# Antibody variants against a staphylococcal helix-turn-helix regulator

A lysine on a helix, within reach of both antibody chains, distinguished this site on a helix-turn-helix transcriptional regulator from Staphylococcus. All structures and binding outcomes described here were computed, not measured.

Target: MKKGNKNFKLSNIRERNGFTQQKTADLLHITKQTYNSKENGHTDFTSTEMIKIAKTFNESLDTLFWEEKDNENVKRVV

Starting Fv: VH: QVQLVQSGAEVKKPGASVKVSCKASGYTFTNSGINWVRQAPGQGLEWMGEILIKSGVTYYDEKFQGRVTMTRDTSISTAYMELSRLRSDDTAVYYCARRPLRKSGSSDYWGQGTTVTVSS VL: DIQMTQSPSFLSASVGDRVTITCRASQSVEDELAWYQQKPEKAPKRLIYKASTLDSGVPSRFSGSGSGTEFTLTISSLQPEDFATYYCQQSDSIPYTFGQGTKLEIK

The two are predicted to dock like this:
């Protein structure tokens, strides 16, 4: 079993919008357990799910889903 | 001083539609959701749906089965709820209520209510 | 849908009494539970959110507790202005269901 990389950007933005994992799962028509697995990086969101989340929270896909799995070589954002 | 001011009472016939307005002031309208809640005479509170003001995204209780539409106009800080194909059991007071984004899914400030009466 | 059941539905009490109203959820709502007070012909007023956090301006005689499926609203010393109908509401899951209400009146 792979230890997931929790998507902290998504988690923080979700909470700032007042959404529990259950409420977000409801919007995506998936179970809370399935949503939790995706937010913790154990399984992937579908493209349709990512677009719905981005629209709901009024954020870009990059803000929500940019993954930095190899942290030491990502980013020099400029 | 947060304030939500709703449009006036309506009398409608069955089959008609009603659109209730809710004008917000005293806060940044786009930093909120607006819940719509109704209360039939002598009955409890019934949540109908919410609109997230910035995105315009809505979600409704399924019991309103495509009869409800929630919208907003951010240029005038106003939310709207439209209920179509009215029935006598839609007679109720309709409230708009602010949901601040950070603290909870519940509503901290409420409009004064709009009485909608549906009668033949 | 999560069913919210309040008890009692009706309560008669005297000024100065300690009053407890309970709210039970049909499944866990974690701490996403609010309490509202509603007086006749008025909009509801939120008293408590996140199960136990008192809203600004709400008297300290009101308190909330619980998590998961069981929640209580307590008024430690009932005042004349507290006679009203009280509702709980969960906001963990869509739709955000209310309890059926508890009418609190003077004995």

HC and LC mark the antibody's heavy and light chains, each numbered sequentially; residues without a chain label belong to the target. Initially, CDR-L3 lay along Thr20, Gln22, Lys23, Asp26 and Leu27, CDR-H3 met Arg16 through Gly18, and CDR-H2 covered a patch around Phe19 and Thr56. Each candidate was built from and compared with the best design so far, called the reference.

## 1. LC Thr53→Asn

LC Thr53→Asn left the modelled interaction about unchanged and was not kept. Neither polar side chain made steady target contact from this CDR-L2 position. Elsewhere, HC Leu52 lost its packing against Thr56, and LC Ser91 its backbone hydrogen bond to Lys23.

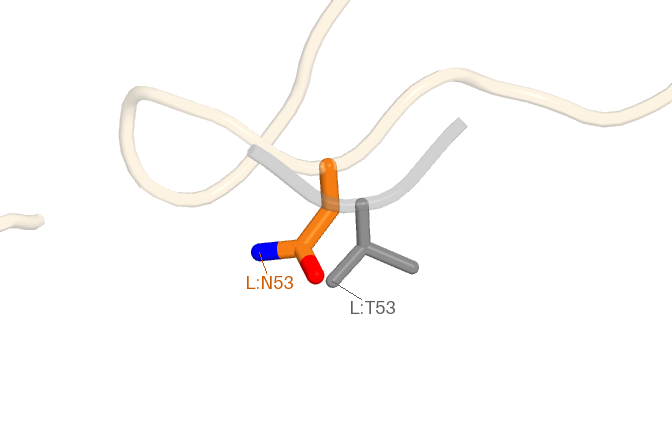
LC Thr53→Asn is shown with the old side chain gray and the new one orange; target residues, otherwise blue, were too distant to draw. In every panel, a dashed line is a polar contact in that particular model; the text counts only contacts that most of the models share.

## 2. HC Gly105→His

HC Gly105→His produced a large predicted loss. The CDR-H3 glycine had only grazed Lys23, and with histidine the antibody could not be placed reliably. The ring may have lacked room, or the loop may have needed glycine's backbone freedom.

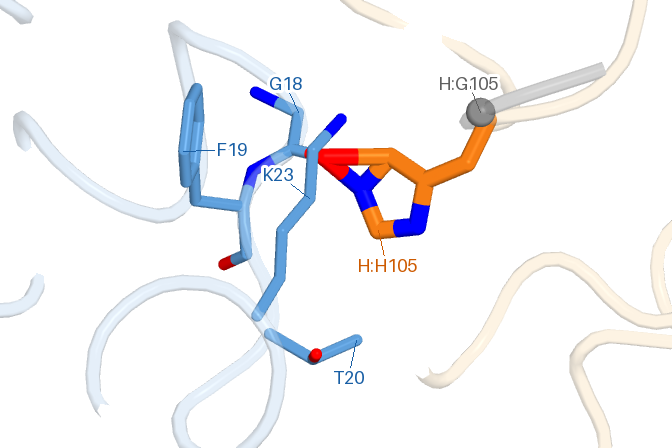
HC Gly105→His is shown with Gly18, Phe19, Thr20 and Lys23.

## 3. HC Leu52→His

With HC Leu52→His, the modelled interaction became weaker. Leucine had rested against Phe19 and Thr56; histidine kept Phe19 but hydrogen-bonded to Asn17. The pose shifted, separating HC Val57 from Lys55 and Thr56, and HC Tyr59 from Leu27. New polar contacts, including a salt bridge from HC Glu50 to Lys23, apparently did not repay the lost packing.

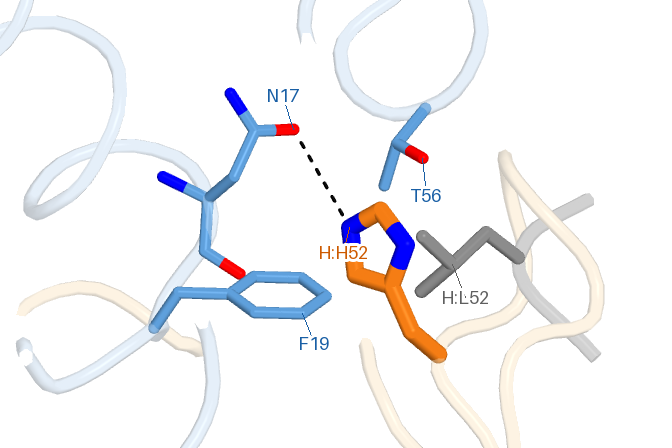
HC Leu52→His is shown with Asn17, Phe19 and Thr56.

## 4. HC Ser107→Pro

HC Ser107→Pro gave a predicted gain and entered the reference. Neither residue steadily touched the target, but Lys23 gained a salt bridge with HC Glu50, plus packing and a hydrogen bond with HC Tyr59, while losing its bond to the LC Ser91 backbone. Proline restricts backbone motion, so it may have acted indirectly by shaping CDR-H3.

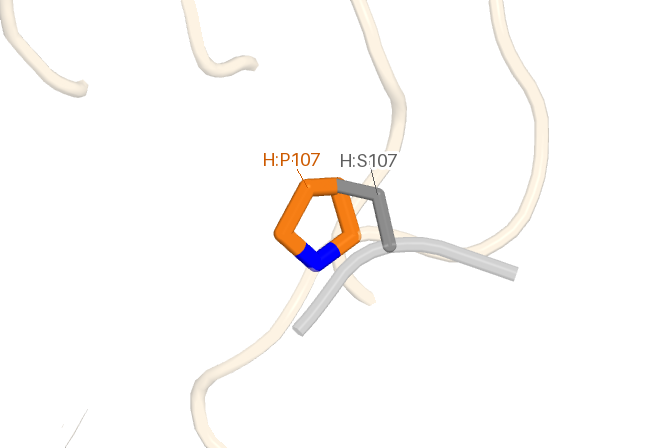
HC Ser107→Pro is shown, with no target residue near enough to draw.

## 5. HC Val57→Gln

The predicted effect of HC Val57→Gln was strongly negative. Valine had packed against Lys55, whereas the glutamine candidate yielded no dependable binding geometry. A compact nonpolar group probably suited the lysine's hydrocarbon stem better than a longer, polar amide.

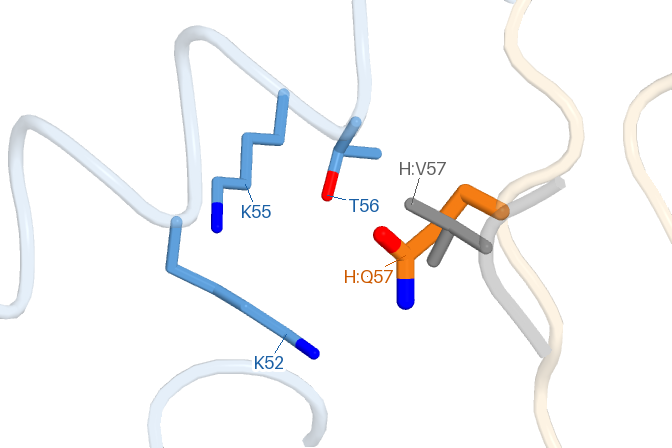
HC Val57→Gln appears beside Lys52, Lys55 and Thr56.

## 6. LC Asp92→Lys

LC Asp92→Lys made the modelled interaction much weaker. Aspartate had hydrogen-bonded to Thr20 through side chain and backbone, packed against Gln22, and bonded backbone to backbone with Lys23. With lysine, the complex had no well-defined arrangement. Replacing a short acceptor with a long cation plausibly disrupted the fit at Thr20.

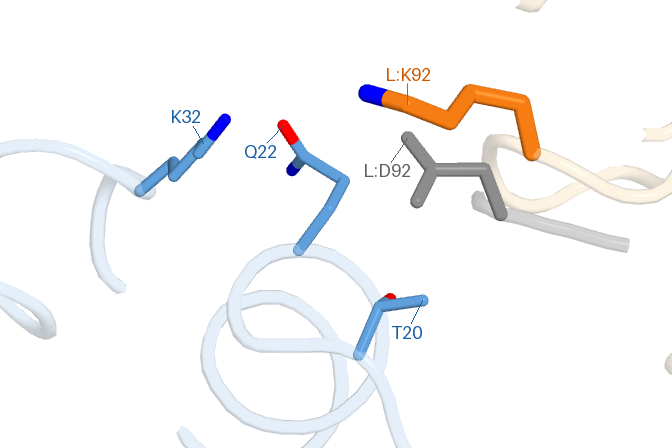
LC Asp92→Lys is shown with Thr20, Gln22 and Lys32.

## 7. HC Ser55→Tyr + LC Ser91→Asp

A large predicted loss followed HC Ser55→Tyr + LC Ser91→Asp. HC Ser55 had brushed Lys55 and Thr56, and LC Ser91 had just reached Lys23. The candidate's placement was too uncertain to assign contacts. Added bulk, added charge or both could have been responsible.

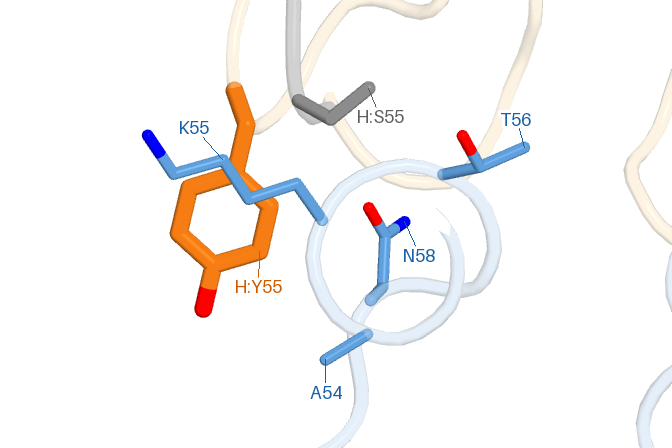
HC Ser55→Tyr appears with Ala54, Lys55, Thr56 and Asn58.

## 8. HC Thr58→Ala + HC Tyr59→Trp + LC Thr53→Asn

With HC Thr58→Ala + HC Tyr59→Trp + LC Thr53→Asn, the modelled interaction became stronger, and all three mutations were carried forward. Tryptophan preserved aromatic packing against Phe19 and Leu27 but gave up tyrosine's contacts with Lys23. The other two positions had no steady target contact before or after.

HC Ser55 gained a hydrogen bond to the Thr56 backbone, and the LC Ser91 backbone bonded to Lys23 again, while the HC Glu50 salt bridge disappeared. No single mutation could be credited, although LC Thr53→Asn alone had been neutral.

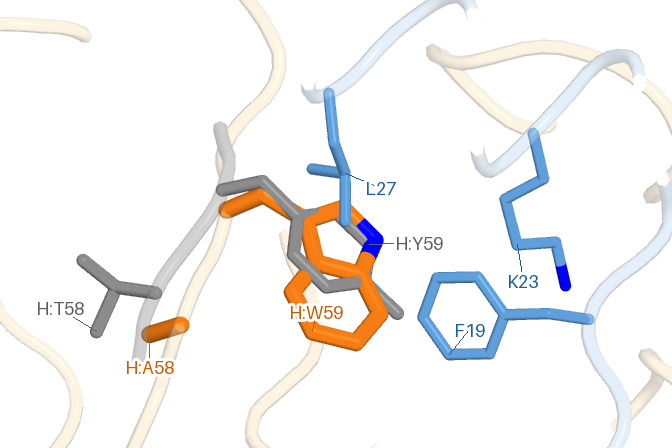
HC Thr58→Ala + HC Tyr59→Trp is shown with Phe19, Lys23 and Leu27.

## 9. HC Arg102→Lys + LC Glu30→His + LC Tyr96→Phe

HC Arg102→Lys + LC Glu30→His + LC Tyr96→Phe had a strongly negative predicted effect. HC Arg102 had sat near the like-charged Arg16, which lysine scarcely reached. LC His30 replaced a salt bridge to Lys32 with a hydrogen bond. LC Phe96 still lay against Lys23 but lacked the hydroxyl that had bonded to it, and LC Asp92 lost its side-chain bond to Thr20. Poorer polar pairing was a possible cause, but the mutations were not separated.

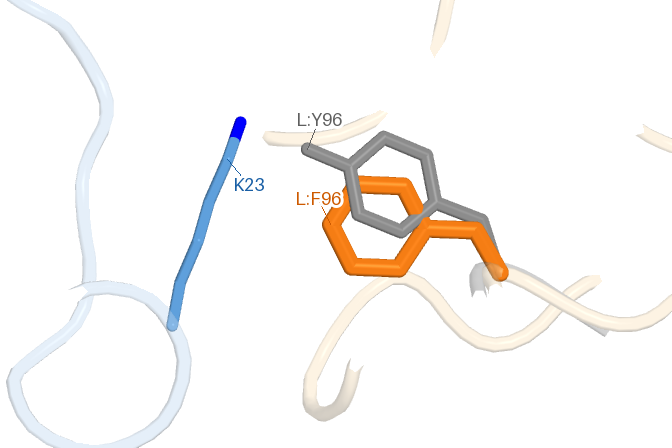
LC Tyr96→Phe appears beside Lys23.

## 10. LC Ser91→Trp + LC Asp92→Gln + LC Ile94→Met

LC Ser91→Trp + LC Asp92→Gln + LC Ile94→Met left the modelled interaction far weaker. Tryptophan lost serine's backbone bond to Lys23. Glutamine still touched Gln22 but kept none of aspartate's hydrogen bonds, and methionine held Asp26 while releasing Lys23 and Leu27. The longer or bulkier side chains probably kept CDR-L3 from seating closely.

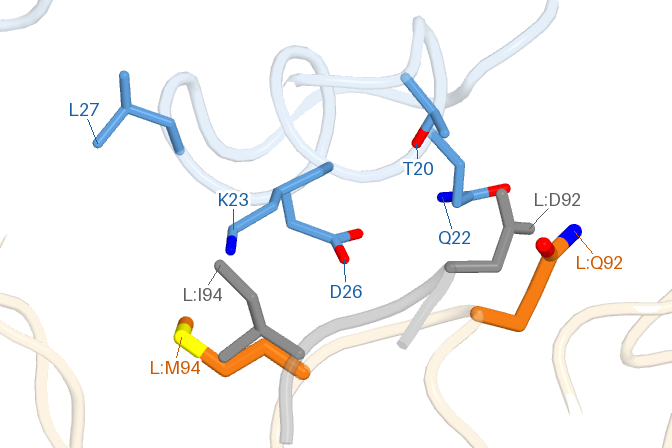
LC Asp92→Gln + LC Ile94→Met is shown with Thr20, Gln22, Lys23, Asp26 and Leu27.

## 11. LC Glu30→Arg + LC Ser93→Arg

For LC Glu30→Arg + LC Ser93→Arg, the predicted loss was large. LC Arg93 formed a salt bridge with Asp26 where serine had hydrogen-bonded, but LC Arg30 put positive charge beside Lys32, formerly glutamate's partner. Thr20 also lost packing from LC Glu32 and its bond to the LC Asp92 backbone. Repulsion and loosening at Thr20 may have outweighed any benefit from the new bridge.

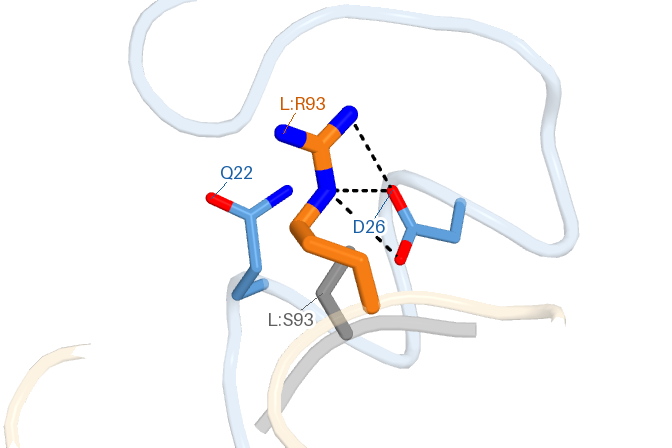
LC Ser93→Arg appears with Gln22 and Asp26.

## 12. LC Glu32→Ala + LC Ile94→Pro

The predicted effect of LC Glu32→Ala + LC Ile94→Pro was sharply negative, and no trustworthy pose emerged. Glutamate had leaned on Thr20, while isoleucine had covered Lys23, Asp26 and Leu27 and bonded to Asp26 through its backbone. Alanine's short reach and proline's missing amide hydrogen were both plausible liabilities.

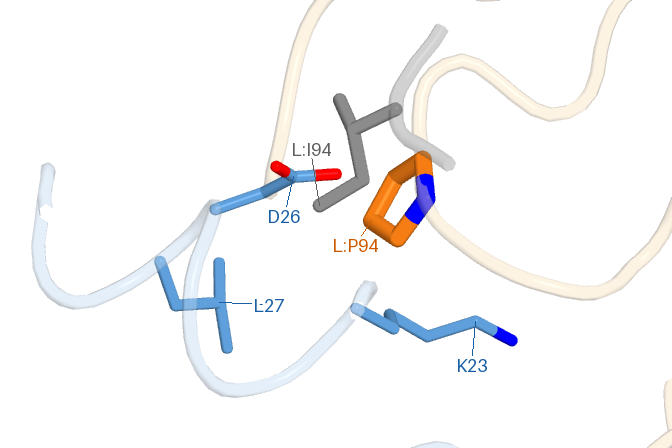
LC Ile94→Pro, overlaid on the reference pose, is shown with Lys23, Asp26 and Leu27.

## 13. HC Trp59→Tyr + LC Asp92→Tyr

After HC Trp59→Tyr + LC Asp92→Tyr, the modelled interaction was much weaker. HC Tyr59 kept Phe19 and Leu27 and regained its contacts with Lys23. LC Tyr92 stayed against Gln22 and hydrogen-bonded to Lys32, but lost aspartate's bonds to Thr20 and Lys23. Given candidate 6, removing the aspartate seemed the likelier cause.

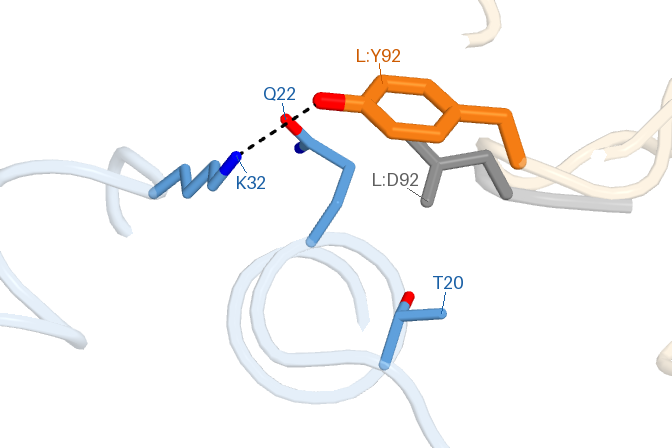
LC Asp92→Tyr appears with Thr20, Gln22 and Lys32.

## 14. HC Trp59→Tyr + LC Tyr96→Ser

HC Trp59→Tyr + LC Tyr96→Ser had a positive predicted effect, and this candidate became the reference. HC Tyr59 covered Phe19 and Leu27 as tryptophan had. LC Ser96 made no steady target contact, giving up tyrosine's packing and hydrogen bond with Lys23. Those contacts were evidently dispensable here, but the contact changes did not explain the gain.

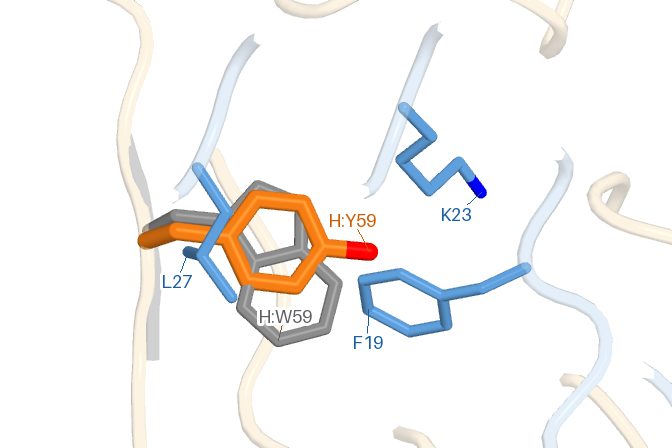
HC Trp59→Tyr is shown with Phe19, Lys23 and Leu27.

## 15. HC Leu52→Asn + HC Tyr59→Ile

HC Leu52→Asn + HC Tyr59→Ile brought a large predicted loss. Isoleucine still met Phe19 and Leu27, but asparagine abandoned leucine's packing against Phe19 and Thr56 and only skimmed Asn17. HC Ser55 lost its bond to Thr56, and HC Val57 its contact with Lys55. As in candidate 3, a polar replacement for HC Leu52 may have unsettled CDR-H2, although losing the aromatic ring could also have contributed.

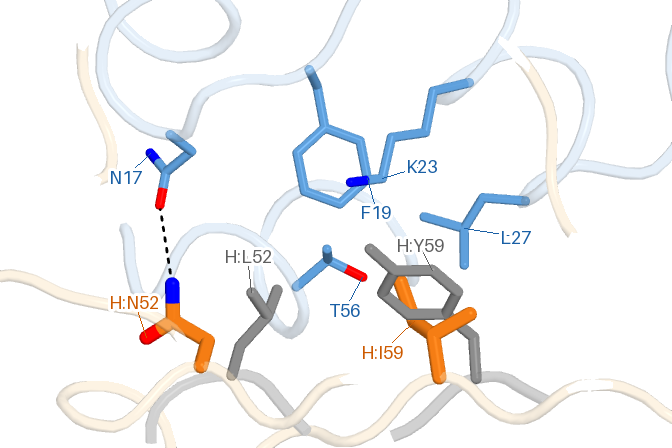
HC Leu52→Asn + HC Tyr59→Ile appears with Asn17, Phe19, Lys23, Leu27 and Thr56.

## The final design and the target's preferences

Candidate 14 was the best overall, with a confidently modelled interface and a large predicted gain over the start. It carried HC Thr58→Ala + HC Ser107→Pro + LC Thr53→Asn + LC Tyr96→Ser, none of which left a residue in steady contact with the target.

Final Fv: VH: QVQLVQSGAEVKKPGASVKVSCKASGYTFTNSGINWVRQAPGQGLEWMGEILIKSGVAYYDEKFQGRVTMTRDTSISTAYMELSRLRSDDTAVYYCARRPLRKSGSPDYWGQGTTVTVSS VL: DIQMTQSPSFLSASVGDRVTITCRASQSVEDELAWYQQKPEKAPKRLIYKASNLDSGVPSRFSGSGSGTEFTLTISSLQPEDFATYYCQQSDSIPSTFGQGTKLEIK

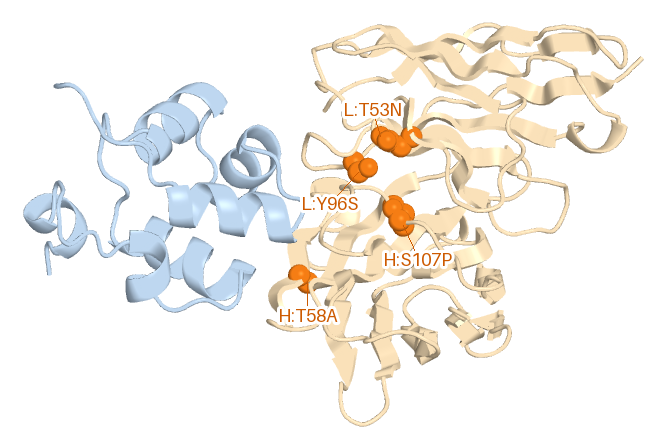
The final complex is shown with the target pale blue, the antibody pale orange and side chains differing from the start as orange spheres.

On the light chain, the predictions favored a short acceptor, LC Asp92, at Thr20. Less directly, combined mutations supported acidic LC Glu30 opposite Lys32 and branched, nonpolar LC Ile94 over Lys23 and Leu27, with its backbone free to bond to Asp26.

On the heavy chain, they favored nonpolar HC Leu52 and HC Val57 across Phe19, Lys55 and Thr56, and accepted either tyrosine or tryptophan at HC position 59 against Phe19 and Leu27. In CDR-H3, where HC Arg99 and HC Leu101 held the Asn17 and Gly18 backbone, they preferred HC Gly105 and HC Pro107.

The predictions argued against polar replacements for the nonpolar CDR-H2 residues, positive charge facing Lys32, and larger side chains in place of LC Asp92, even when a candidate gained a hydrogen bond or salt bridge elsewhere.